The target is a YcfA family protein.

Target sequence: MAKLPNPTGEELIAALQKIGFCVIRQKGSHVRMKHEDNRVVSIPVHAGKTIGKGLLLKILRDTDLSKDELLDILR

Starting nanobody, numbered sequentially along its chain: QLQLVESGGGLVQAGGSMRLSCAASGSFTYVETGWHRQAPGKQRELVAAINGGNTYYDDSVKGRFTISRDNTKNTVYLQMNSLKVEDTAVYYCARLVLEGGRLIWYWGQGTQVTVSS

Predicted structure:
């Protein structure tokens, strides 16, 4: 349960929507999402490509999610 | 191709109420439906959104606007209460769709909302 998952941008967007993030705009391949508590995150979307581990860790910090919480919303 | 038709806009006095409707043609799987607005000289901004079981509201409209959905009519509504002059804008219905691994935005043509003091 300690392994970092390998979601695509699309999968991550869908997961974050489950916990209240909404897409507020898109610029090129990057989707900006915002939560009502003012957390913001940018997710790159490239058809079928997984998000690199370094960027995923940054996204976890920006969304204040643990690895376990991310795994739970990805299921 | 998806078409979105907004209706319900017009002129209203400050403090009043107005309901916007966005009817979508056809049956489509979508990621999110939202209402955006654009005041003269300003950038278009998201006002409210609905996806799955969640809603989002911009701080400027929270408590005054309500987004809702009638799936039997494939229609999304924006109920606007306690309207302020600052709410004056063209309001656009937008739907975000995932097609072939790409996120695609579909936009309505917009409806003018004018709030007079």

All structures here are computed rather than measured, and every effect on binding is a prediction drawn from them.

The first candidate, A49→T in the binder's CDR2, ranks lower than the starting design, which remains the parent, the best design so far. A49 rests against target C22, whereas the threonine variant cannot be placed reliably on the target. A branched side chain may crowd this spot, but there are no dependable new contacts to confirm it.

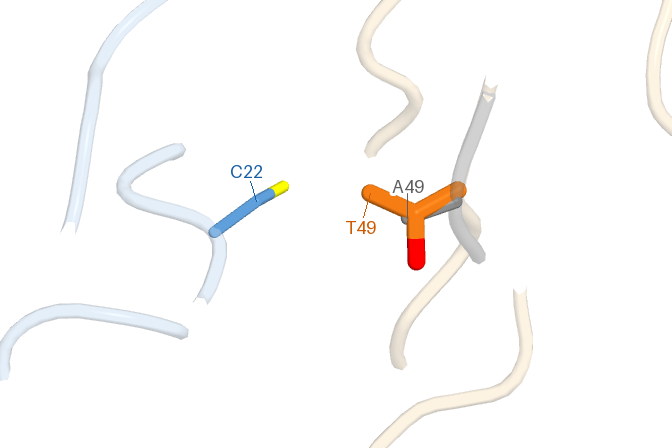
Binder edit A49→T beside target C22, with the old side chain in gray, the new one in orange and the target in blue. In every panel, a dashed line is a polar contact in that particular model; the text follows the consensus of the predictions, so the two can differ.

E32→Q in CDR1 scores above the parent and is carried forward. Both side chains lie against target C22 and V23 and form hydrogen bonds with target Q17 and the V23 backbone, so the contacts do not explain the gain. A neutral amide is plausibly easier to bury than a carboxylate, and it can donate hydrogen bonds as well as accept them.

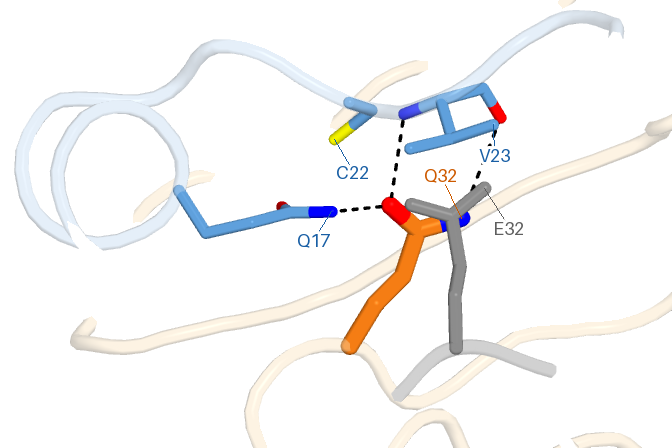
Binder edit E32→Q with target Q17, C22 and V23.

The CDR2 edit Y56→E is expected to hurt badly. The parent's tyrosine spreads over target C22, I24, K34 and E36, and with glutamate no trustworthy binding arrangement emerges. Losing the broad ring is a likely cause, perhaps compounded by a negative charge near target E36.

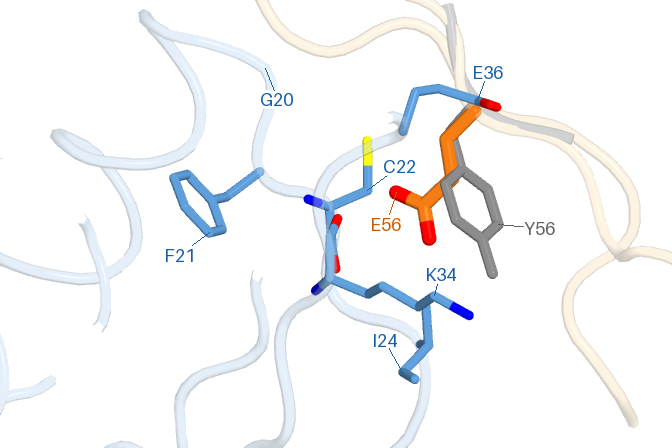
Binder edit Y56→E, laid onto the parent's pose, with target G20, F21, C22, I24, K34 and E36.

With Q32→N, the candidate ranks lower. Asparagine still touches target Q17, but gives up glutamine's hydrogen bonds to Q17 and the V23 backbone, along with the packing against C22 and V23. The amide is the same and the side chain is one methylene shorter, which suggests that reach matters here.

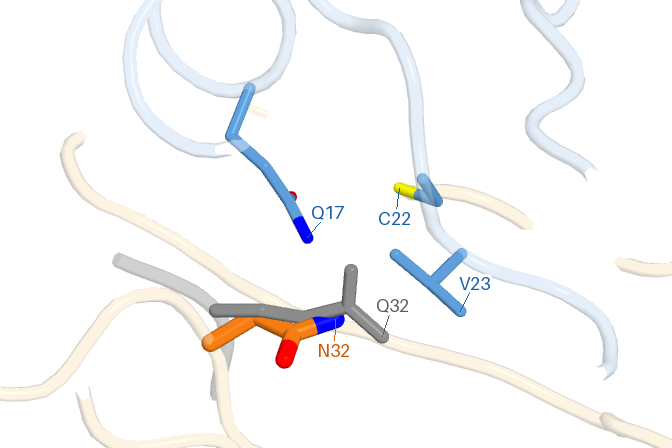
Binder edit Q32→N with target Q17, C22 and V23.

L103→K in CDR3 scores far below the parent. Leucine only grazes target I13, yet the lysine variant has no reliably modeled complex. So light a contact does not account for the size of the drop, although a charged amine may be poorly tolerated beside this nonpolar part of the target.

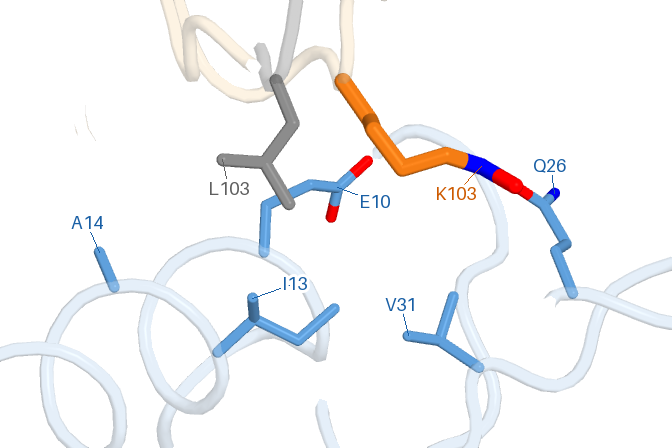
Binder edit L103→K with target E10, I13, A14, Q26 and V31.

The candidate carrying L98→K, also in CDR3, ranks about level with the parent and is not kept. Leucine has no consistent target contact at this stage, while lysine lies against target E10 and forms a salt bridge with it. Elsewhere, binder N54 loses contact with target G20. That loss, or the cost of desolvating and ordering a flexible lysine, may cancel the value of the charge pair.

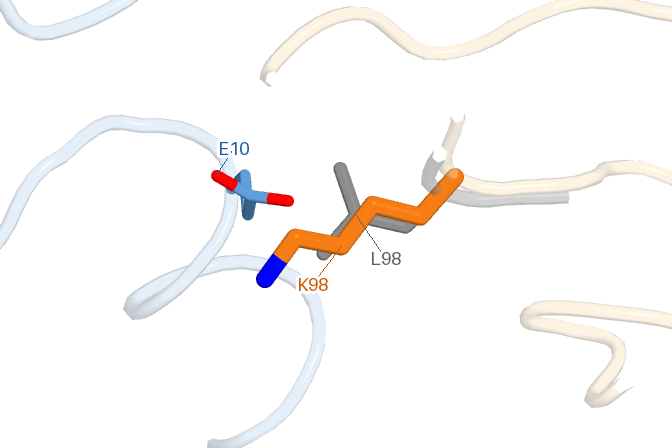
Binder edit L98→K beside target E10, with the parent laid onto the new pose.

L103→Y is expected to help, and it joins Q32 in the parent. Where leucine merely brushes target I13, tyrosine packs against E10, I13 and V45, and its backbone forms a hydrogen bond with target Q26. Binder N51 also gains a hydrogen bond to the target F21 backbone, while binder Q32 loses its bond to target Q17 and binder Y56 leaves target I24. The ring's wider coverage probably helps outweigh these losses.

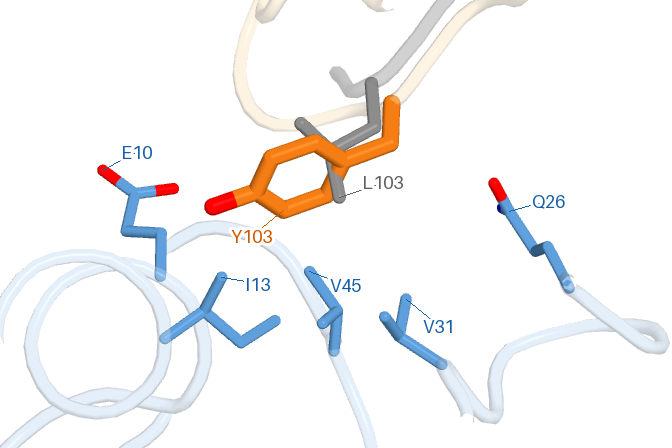
Binder edit L103→Y with target E10, I13, Q26, V31 and V45, the parent laid onto the new pose.

Y56→A ranks far lower than this new parent. Alanine keeps the contact with target C22 but cannot reach K34 or E36. Binder A49 settles against C22, and binder W105 loses its hydrogen bond to target Q26. Because alanine introduces no charge, the result suggests that the tyrosine side chain is valuable in itself.

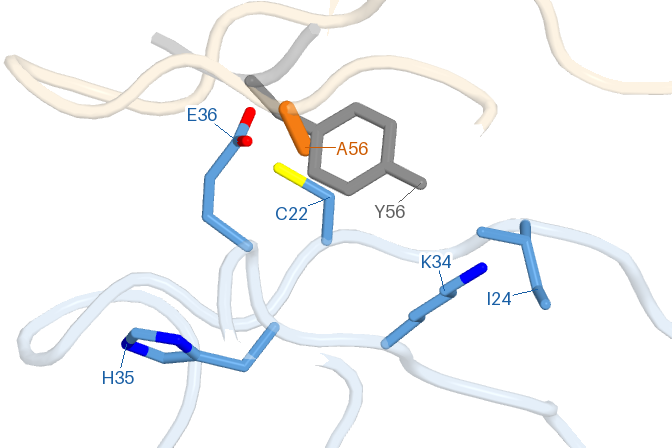
Binder edit Y56→A with target C22, I24, K34, H35 and E36.

The edit L98→N puts the candidate below the parent. With Y103 present, L98 packs against target E10. Asparagine replaces that packing with a hydrogen bond, and binder Y103 loses contact with target V45. A polar bond that must compete with water may be poor compensation for the packing given up.

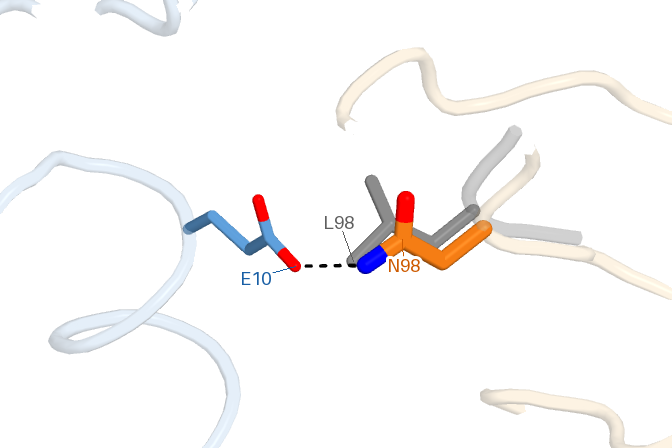
Binder edit L98→N beside target E10.

A49→Y is expected to hurt severely. Alanine sits at the edge of contact with target C22 in this parent, and the much larger tyrosine only skims C22, V23 and I24. Meanwhile, the hydrogen bonds from binder N51 to target F21 and from binder Y103 to target Q26 disappear, as does the contact of binder Y56 with target E36. Together with the threonine result, this suggests that extra bulk at position 49 disturbs the surrounding fit.

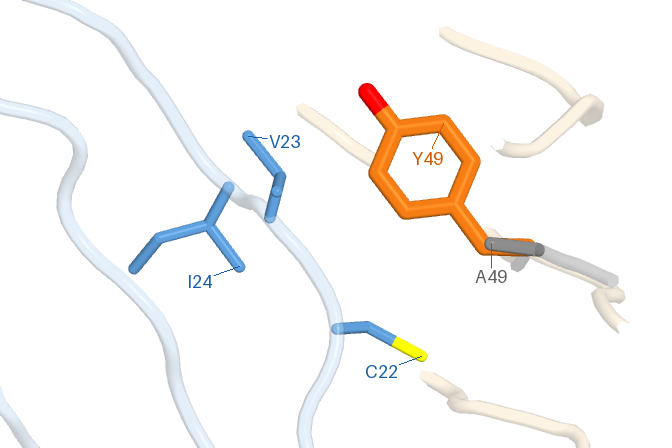
Binder edit A49→Y with target C22, V23 and I24.

The Y103→Q candidate scores far below the parent. Glutamine forms a hydrogen bond with target Q26 and touches target V31 and V45, and the backbone of binder G101 gains a hydrogen bond to target E10. However, the ring's packing against E10 and I13 is gone. The polar contacts apparently cannot replace a broad surface laid against this target helix.

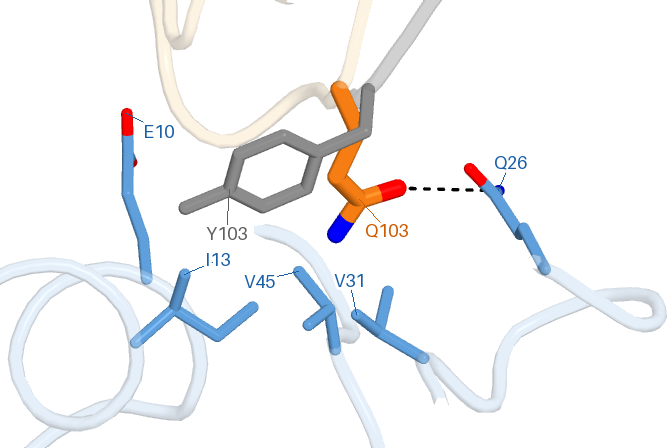
Binder edit Y103→Q with target E10, I13, Q26, V31 and V45.

Y103→S also ranks far lower. Serine makes a hydrogen bond to target Q26 but retains none of tyrosine's packing against E10, I13 and V45. Other binder residues pick up contacts: Y56 with target I24, L98 with target I13, and the G101 backbone with target E10. These do not rescue the candidate, again pointing to a need for a large, mostly nonpolar side chain at 103.

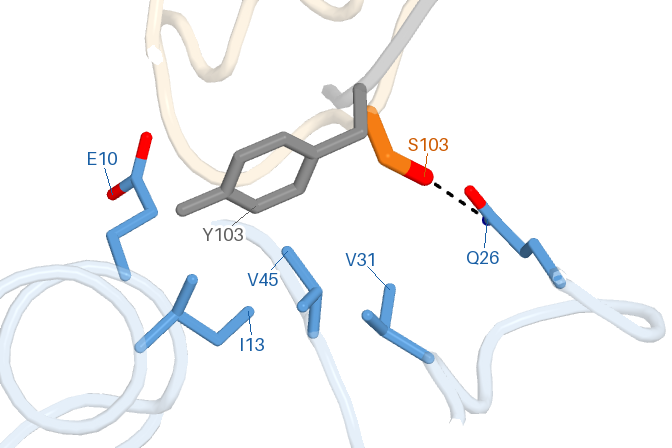
Binder edit Y103→S with target E10, I13, Q26, V31 and V45.

With Y56→K, the design scores far below the parent. Lysine reaches target C22, K34 and E36, as tyrosine does, and adds H35, while the backbone of binder Y103 loses its hydrogen bond to target Q26. The local contacts therefore explain little. Since glutamate and alanine also fare poorly, the likely requirement is a flat, rigid ring, which a flexible chain cannot mimic just by touching the same residues.

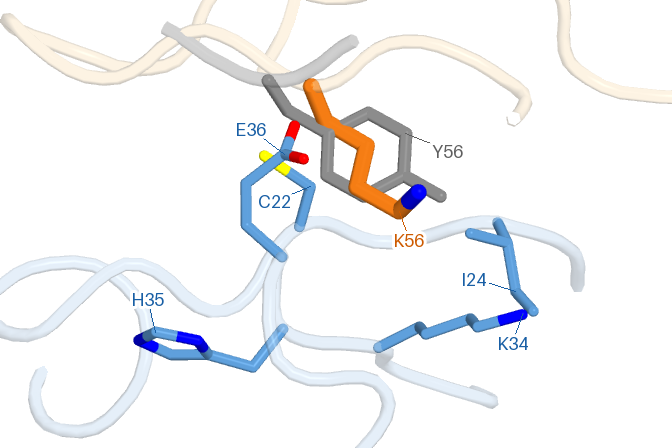
Binder edit Y56→K with target C22, I24, K34, H35 and E36.

Q32→V is expected to hurt greatly. The parent's glutamine lies against target C22 and V23 and bonds to the V23 backbone, whereas the valine variant's placement is too uncertain to interpret. Valine is short and branched, and its side chain cannot form hydrogen bonds. As with asparagine, the outcome fits a need for a polar group long enough to reach the target strand.

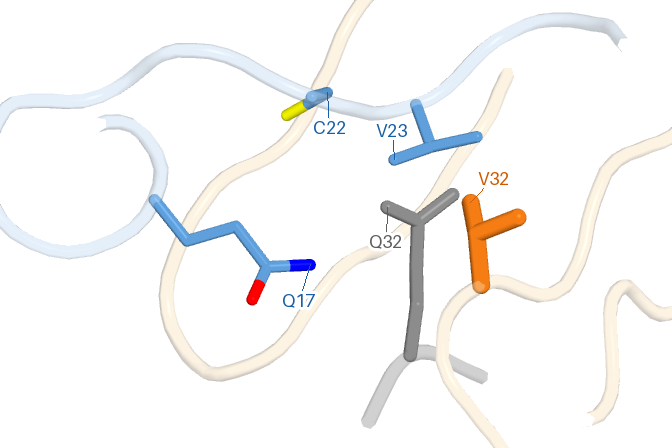
Binder edit Q32→V with target Q17, C22 and V23.

In CDR2, N51→F ranks higher and is carried forward alongside Q32 and Y103. Asparagine touches target Q17 and forms a hydrogen bond with the F21 backbone. Phenylalanine gives up that bond but lies across target Q17, G20, F21 and C22, where a helix turns into a strand. Binder Q32 regains its hydrogen bond to Q17, while binder Y103 loses its backbone bond to target Q26. The broader packing is a plausible source of the gain.

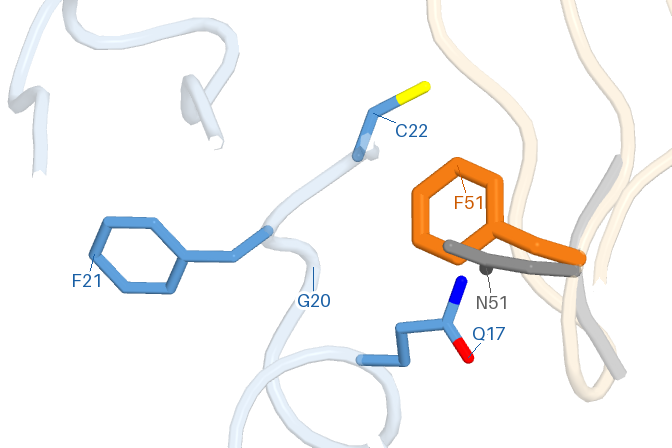
Binder edit N51→F with target Q17, G20, F21 and C22.

V31→N in the binder's CDR1 leaves the ranking essentially unchanged, so the parent stays. Valine makes only glancing contact with target Q17, and asparagine has no persistent partner, although binder Y56 regains contact with target I24. This side chain appears to contribute little to the interface.

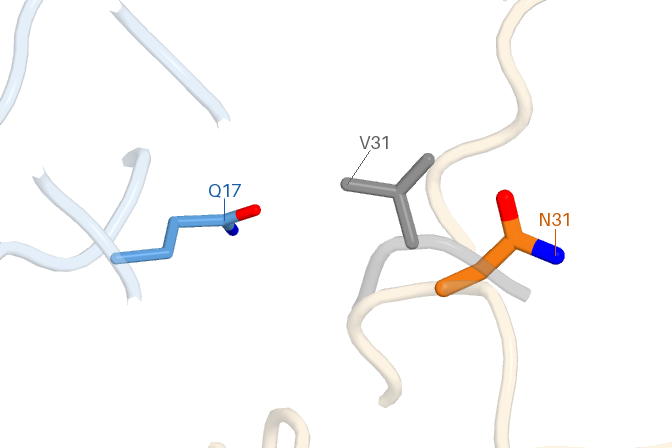
Binder edit V31→N beside target Q17.

The Y103→F candidate scores about the same as the parent, which keeps its tyrosine. Phenylalanine covers the same target residues, E10, I13 and V45. The edit removes only the hydroxyl, so the ring is probably what makes tyrosine useful here.

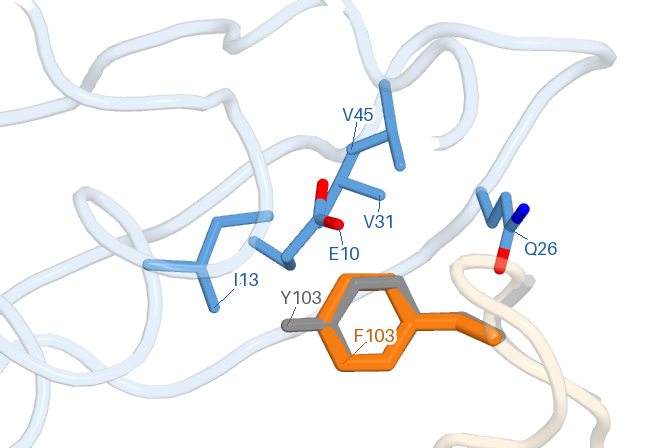
Binder edit Y103→F with target E10, I13, Q26, V31 and V45.

L96→R in CDR3 ranks lower. Leucine sits against target V23, while arginine leaves it and makes only marginal contact with target I13 and Q26. Binder Y103 also loses its packing against target I13 and V45, though binder Y56 gains target I24. A long, charged side chain seems both to forfeit a nonpolar contact and to unsettle the ring at 103.

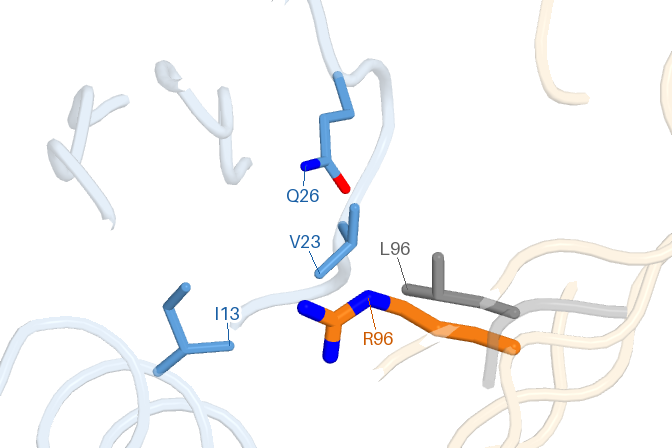
Binder edit L96→R with target I13, V23 and Q26.

The best design overall carries E32→Q/N51→F/L103→Y. It ranks far higher than the starting nanobody, and its interface is predicted with confidence.

Final sequence: QLQLVESGGGLVQAGGSMRLSCAASGSFTYVQTGWHRQAPGKQRELVAAIFGGNTYYDDSVKGRFTISRDNTKNTVYLQMNSLKVEDTAVYYCARLVLEGGRYIWYWGQGTQVTVSS

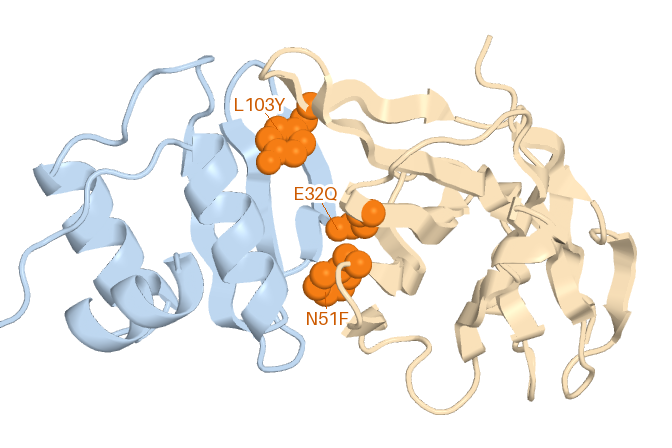
The whole final complex, with the target in pale blue, the binder in pale orange and the side chains changed by E32→Q/N51→F/L103→Y as orange spheres.

For this target, the predictions favor aromatic rings at binder positions 51, 56 and 103. F51 covers target Q17, G20, F21 and C22, Y56 spans target C22, K34 and E36, and either tyrosine or phenylalanine at 103 covers target E10, I13 and V45. Binder position 32 does best with glutamine, which is neutral and long enough to form hydrogen bonds with target Q17 and the V23 backbone.

Around these, the predictions favor a small alanine at binder position 49 and leucine at 96, against target V23. Position 98 accepts leucine or lysine beside target E10, and binder position 31 accepts valine or asparagine. The modeled interface also includes binder L46 against target I24, binder N54 bonded to the target Q17 backbone, binder Y57 and K62 at target E36, and binder W105 at target V23 and Q26, although no edit tests their importance.

The changes to avoid are added bulk at 49, a shorter side chain at 32, arginine at 96, asparagine at 98, and small, polar or charged replacements at 56 or 103. Across these candidates, a new hydrogen bond or salt bridge is not enough to improve predicted binding, and close packing by a well-placed ring is the more dependable feature.